Engineer: A proline, set in a loop between a leucine and a serine, marks the site on our target, 6-pyruvoyltetrahydropterin/6-carboxytetrahydropterin synthase from Micromonosporaceae.

The target is: MSYVVEVEHRFRAVQGLPSPVRAARGQSLLAPGEGVEVAVRAGVAFDDEQLTARGWFFDTDAAAAELERCCAGLGARPWTELFDFRPTFELVARHVHGRLAASLPQLAYVEIRDVTFGVTTRYAPKAGGQPS

The starting 66-residue minibinder is: GLAERSEAELRVFFRELVRDMARRNGLPQSDEQIERAVSELVASVAAGPSHAEDNVRAIREGDYPR

Co-folded model of the target and the binder:
């Protein structure tokens, strides 16, 4: 793949899971009221041959809007109230990928960056016959 | 379970849990920091008892998410 176009949506999220490191830094153990800033990113991968004559592949504004819609509830409530599974960044990234894959052709990965702590978690499904 | 306990009972339970967490991780905390963490855990019970139970297990087992 020659190109990756990445769309991003940033918001404050409350994961609702314990961190003794945050507590030791004088920060919230669960971050229930303050949360952390997250950036959710989706990468669409494609080749030179897929460019139109005008030099683009897909509507990036539409993709960014779809990412925003997908993320709309993630900032509204703690993730422990939204999901039946333990909402680690790994599992939430996989969840978002599963929701976006129907709308974003050739979706290569979803990642979540915890901007507050500078940690990025990327879910890139293996090329098991469904790279797009 | 946690949902059936009074706030006073929860605070006693969570204070012991948080102190034990701090000791096991070598992360000493002030009494003020301990009480803040206790209050967060108490509030979490009303918000989602099943996830609150899971968080207690995670703290006891040292299974900390990112």
């Amino acid at each position: 793949m020659s190109y990756v176009v990445e769309v991003e949506h940033r918001f404050r999220a409350v994961q609702g899971l314990p961190s003794p490191v945050r507590a030791a830094r004088g920060q919230s153990l669960l971050a229930p009221g303050e949360g952390v800033e997250v950036a959710v990113r989706a990468g669409v991968a494609f080749d030179d041959e897929q460019l139109t004559a005008r030099g683009w592949f897909f509507d990036t504004d539409a993709a960014a809007a779809e990412l925003e819609r997908c993320c709309a509830g993630l900032g509204a409530r703690p993730w422990t109230e939204l999901f039946d599974f333990r909402p680690t960044f790994e599992l939430v990234a996989r969840h978002v990928h599963g929701r976006l894959a129907a709308s974003l052709p050739q979706l290569a990965y979803v990642e979540i960056r915890d901007v507050t702590f500078g940690v990025t978690t990327r879910y890139a499904p293996k090329a098991g016959g469904q790279p797009s | 379970g946690l949902a059936e306990r009074s706030e006073a009972e929860l605070r006693v339970f969570f204070r012991e849990l948080v102190r034990d967490m701090a000791r096991r991780n070598g992360l000493p905390q002030s009494d003020e920091q301990i009480e803040r963490a206790v209050s967060e855990l108490v509030a979490s019970v009303a918000a989602g008892p099943s996830h609150a139970e899971d968080n207690v297990r995670a703290i006891r087992e040292g299974d900390y998410p990112r």

Analyst: Every structure here is computed, and each verdict on binding comes from those predicted interfaces rather than from measurement.

Engineer: Does the binder mutant A47K/H51E, in helices 2 and 3, leave binding unchanged?

Analyst: The starting design has no reliable placement on the target, so its residues have no assignable contacts. Predicted binding goes down with these swaps. The mutant is also unplaced, and the start remains the working design.

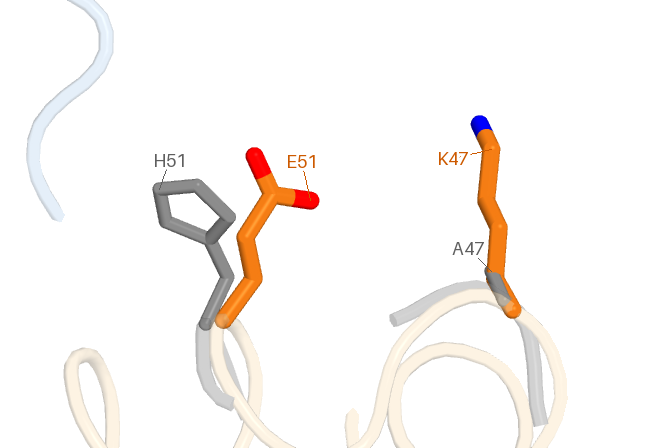
A47K/H51E, with the old binder overlaid on the new pose, old side chains gray and new ones orange; target residues, blue elsewhere, are too distant to appear. These views use one predicted model apiece and draw its polar contacts as dashes; the description keeps to bonds found in a majority of the models.

Engineer: How does M21V/H51Y, in helices 1 and 3, fare?

Analyst: It is predicted to fare worse. A shorter hydrophobic side chain and a larger ring still give no dependable pose.

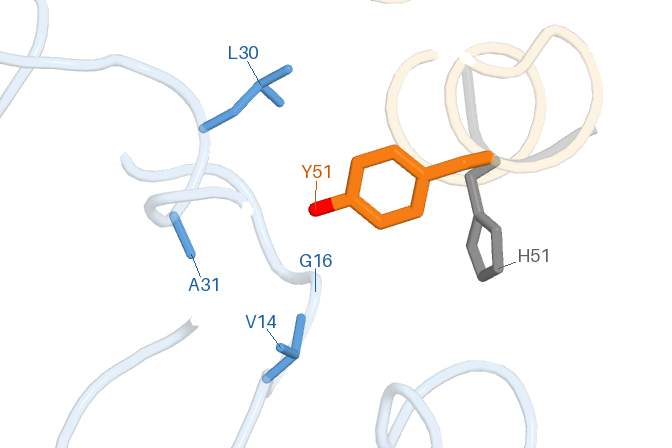
H51Y near target V14, G16, L30 and A31, with the old binder overlaid.

Engineer: Describe the change in predicted affinity from L41G/H51F.

Analyst: It falls. Glycine may destabilize helix 2, but there are no trustworthy contacts to explain the result.

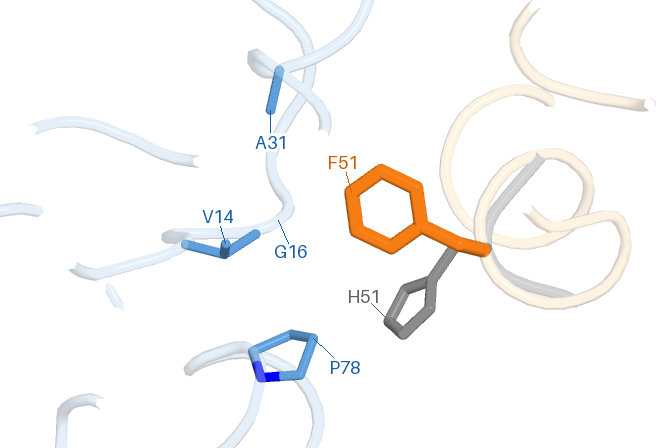
H51F near target V14, G16, A31 and P78, with the old binder overlaid.

Engineer: What does E40W/D54Y/I59K, across helices 2 and 3, do to the strength of the complex?

Analyst: It weakens the modelled complex. Two acids become aromatics and a hydrophobic residue becomes charged, while the placement stays uncertain.

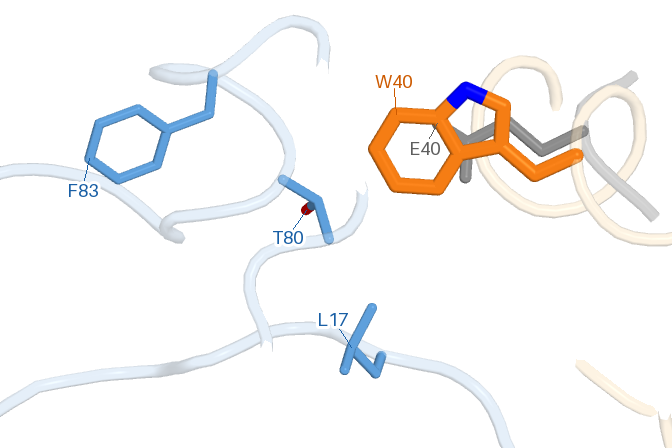
E40W near target L17, T80 and F83, with the old binder overlaid.

Engineer: Is R36Y/I59F, in those same helices, worth synthesizing for tighter binding?

Analyst: No, it is expected to bind worse. Again, added rings fail to settle the pose.

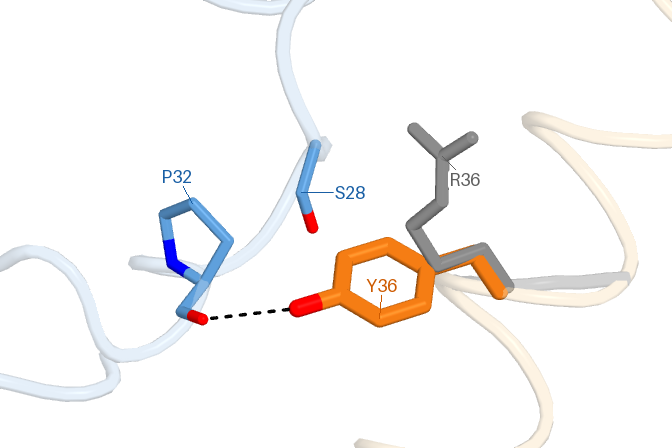
R36Y near target S28 and P32, with the old binder overlaid.

Engineer: Does M21L/E40F/H51T, one swap per helix, leave binding unchanged?

Analyst: No, predicted binding goes down, with no reliable interface to show why.

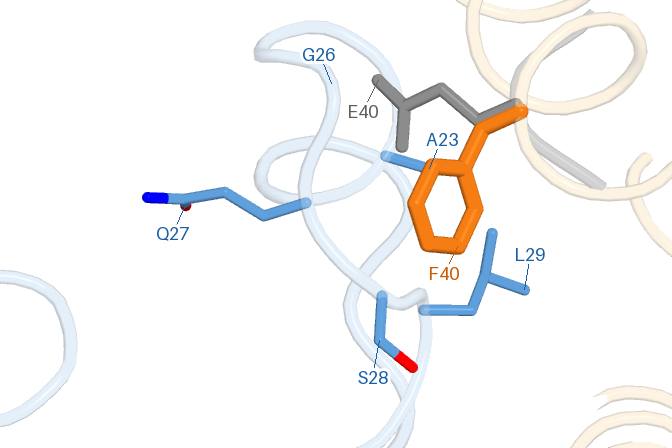
E40F near target A23, G26, Q27, S28 and L29, with the old binder overlaid.

Engineer: How does L27I/H51E/N55A, in a loop and helix 3, compare with the working design?

Analyst: It fares worse in the prediction and remains unplaced, so we keep the starting sequence.

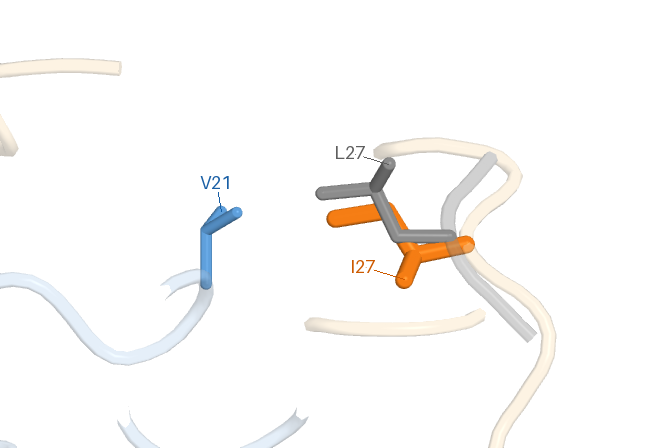
L27I near target V21, with the old binder overlaid.

Engineer: Describe what happens to predicted affinity with S44R/P65A, in helix 2 and the tail loop.

Analyst: It rises sharply, and a credible pose appears. Binder R44 lies against target L30 and hydrogen-bonds to the backbone of A31. Binder A65 meets target L17 and forms a backbone-to-backbone hydrogen bond with P18, the site's loop proline. Arginine's reach and alanine's backbone NH, which proline lacks, may both help. This becomes the working design.

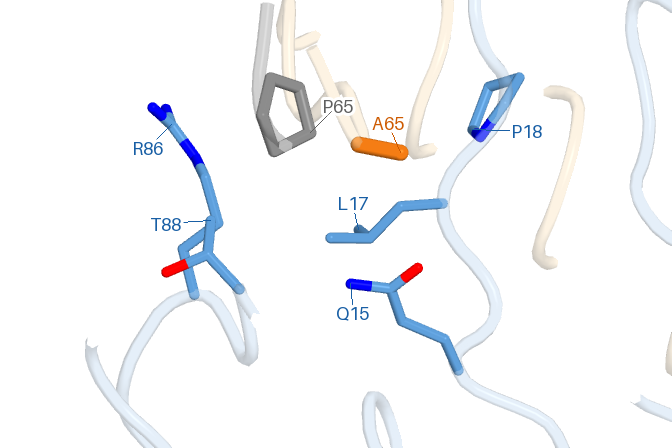
P65A with target Q15, L17, P18, R86 and T88.

Engineer: What does N55E/Y64F do to the strength of the complex?

Analyst: Binder N55, in helix 3, rests on target L30, and Y64, in the tail, on target P20. The swaps greatly weaken the predicted complex. E55 still touches L30 and F64 adds target P18, but binder L27 loses target V21, and binder Q29 loses its hydrogen bond to target A23 and its contact with A24. The local contacts don't explain those losses. We keep neither swap.

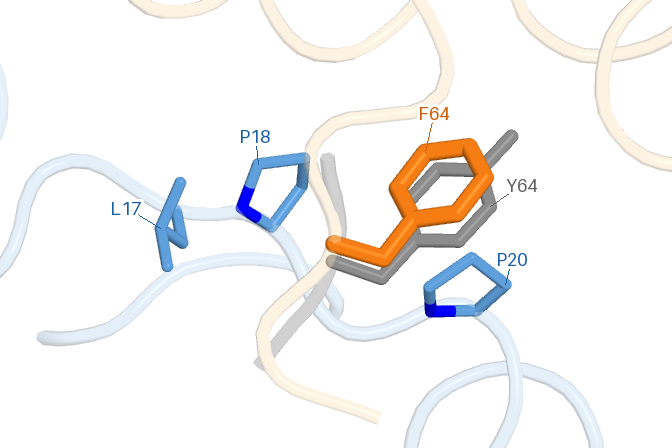
Y64F with target L17, P18 and P20.

Engineer: Is P28W/L41I worth making for tighter binding?

Analyst: Binder P28, in a loop, only grazes target A24, while L41 sits against target L29 and L30. The mutant is predicted to bind far worse, so no. Its pose becomes unreliable. Tryptophan may disturb the loop, or isoleucine's branching may fit the leucine pair poorly.

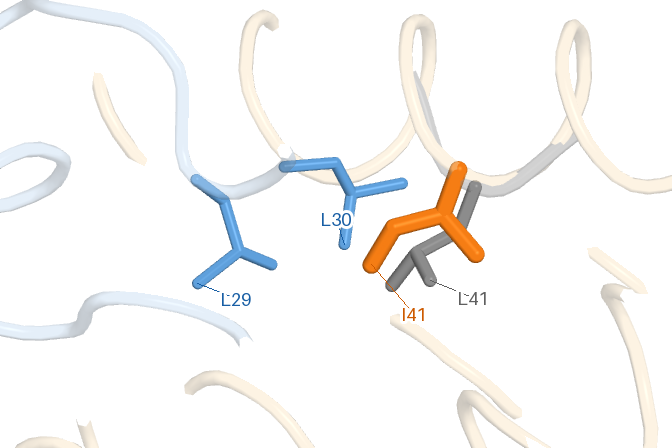
L41I overlaid on the earlier pose, with target L29 and L30.

Engineer: Does D54R/Y64F leave binding unchanged?

Analyst: Binder D54 sits near target E81, another negative charge, and Y64 touches target P20. Predicted binding goes up. R54 now lies against E81 and forms a salt bridge, while F64 contacts both target P18 and P20. Turning repulsion into attraction is a plausible reason, though neither swap is tested alone. Both enter the working design.

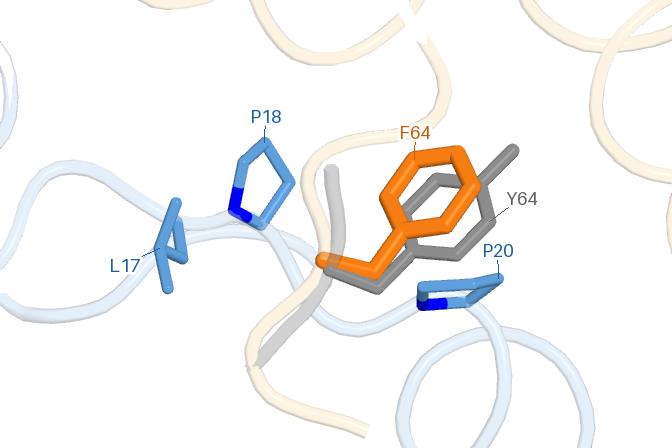
Y64F beside target L17, P18 and P20.

Engineer: How does Q29M/H51Q/N55E fare against the target?

Analyst: Binder Q29, in a loop, touches target A23 and A24 and hydrogen-bonds to the A23 backbone. H51 touches target G33, and N55 target L30. The mutant is predicted to fare better, and all three swaps carry forward.

M29 gives up the hydrogen bond but stays on the alanines, which may suit its nonpolar side chain. Q51 adds a hydrogen bond to the G33 backbone, and E55 stays on L30. The working design now contains N55E/Y64F, the pair that does so badly earlier, so its effect seems to depend on the surrounding sequence.

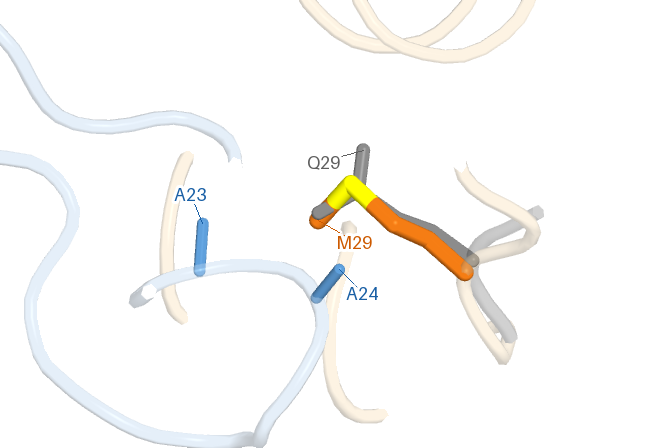
Q29M with target A23 and A24.

Engineer: Describe the change in predicted affinity from R44F/R54N.

Analyst: Binder R44 holds target L30 and the A31 backbone, while R54 pairs with target E81. Predicted affinity falls steeply, and no dependable pose remains. Phenylalanine's side chain cannot donate that hydrogen bond and asparagine cannot form a salt bridge, so either loss could be responsible. Both arginines stay.

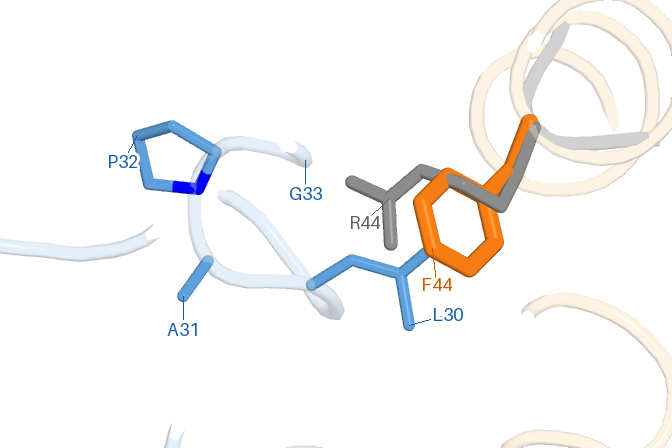
R44F overlaid on the earlier pose, with target L30, A31, P32 and G33.

Engineer: What does M29R/Q33M/F64G do to the strength of the complex?

Analyst: Binder M29 covers target A23 and A24, and F64 target P18 and P20. Q33, in helix 2, touches target A24 and G26 and hydrogen-bonds to the A24 backbone. The swaps weaken the modelled complex and are dropped.

R29 finds no stable partner, M33 touches only A23, and G64 trades the prolines for a backbone hydrogen bond to target R86. Other contacts shift too: binder L27 and R66 leave target V21, while binder N25 and E55 reach the prolines. Lost nonpolar packing and the missing Q33 bond may outweigh the gains.

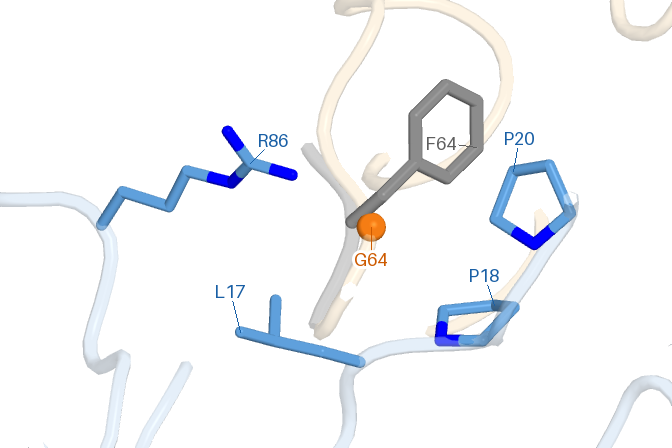
F64G with target L17, P18, P20 and R86.

Engineer: Is R44S/A65P worth synthesizing for tighter binding?

Analyst: Binder R44 engages target L30 and A31, and A65 engages target L17 and P18. Restoring the original residues is predicted to make binding far worse, so no. S44 hardly reaches L30. P65 touches target L17, P18 and S19 but lacks the backbone hydrogen bond. Binder Q51 and G62 also lose their bonds to target G33 and R86. This supports keeping R44 and A65 together, without separating their contributions.

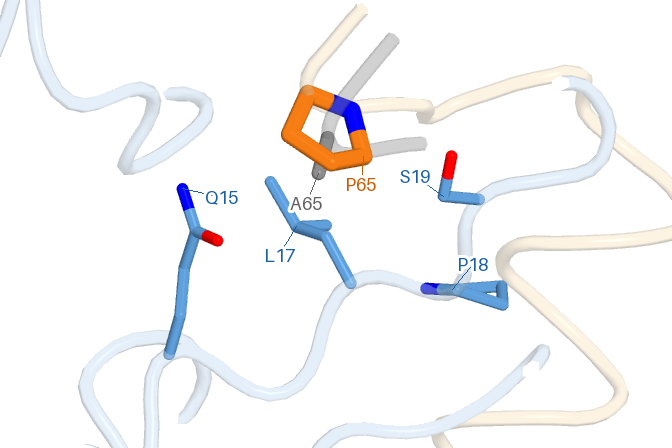
A65P with target Q15, L17, P18 and S19.

Engineer: Does R54L/A58M, both in helix 3, leave binding unchanged?

Analyst: Binder R54 bridges to target E81, and A58 rests on target P18. Predicted binding goes down sharply. L54 has no consistent contact, M58 still meets P18, and binder Q51 leaves target G33. The lost salt bridge probably matters, though methionine's bulk could also displace the helix. The working design stands.

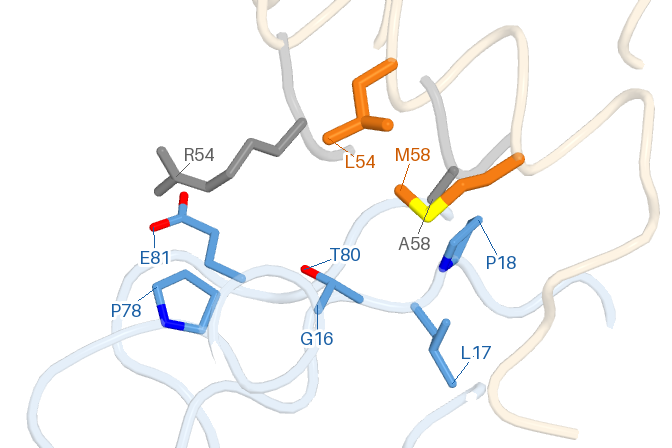
R54L/A58M with target G16, L17, P18, P78, T80 and E81.

Engineer: How does M21I/D63Q/R66L fare?

Analyst: Binder M21 spans target P20 and L29. In the tail, D63 forms a salt bridge with target R86, while R66 forms one with target E90 and touches V21. The mutant is predicted to fare worse. I21 keeps only P20, Q63 makes only glancing contacts, and L66 keeps only V21. Binder F64 also slips off target P18. Losing the charge pairs and methionine's reach may each contribute.

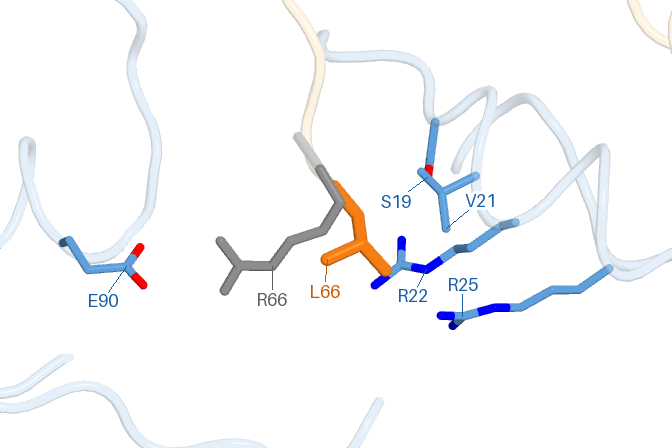
R66L with target S19, V21, R22, R25 and E90.

Engineer: Which design comes out best overall?

Analyst: The one carrying Q29M/S44R/H51Q/D54R/N55E/Y64F/P65A. It has a confidently modelled interface and is predicted to bind far better than the start.

Its sequence is: GLAERSEAELRVFFRELVRDMARRNGLPMSDEQIERAVSELVARVAAGPSQAEREVRAIREGDFAR

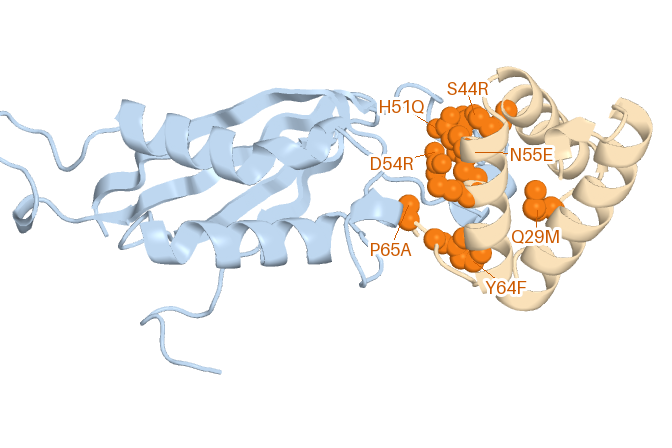
The final complex, with the target pale blue, the binder pale orange and side chains changed from the start as orange spheres.

Engineer: What does this target want from a binder?

Analyst: The predictions favor hydrogen bonds to its exposed loop backbone. That means a long donor such as arginine at binder position 44, together with alanine rather than proline at 65, supported by binder Q33, R36, E40 and Q51. They also favor complementary charges: binder R54 against target E81, D63 against target R86, and R66 against target E90.

Nonpolar side chains fill out the modelled interface, with binder F64 and A58 at target P18, M21 across target P20 and L29, L41 on target L29 and L30, and M29 on target A23 and A24.

The swaps come in groups, so individual roles remain inferences. Still, the predictions argue against neutralizing the salt bridges, removing the ring at binder position 64, or giving up backbone hydrogen bonds for hydrophobic bulk.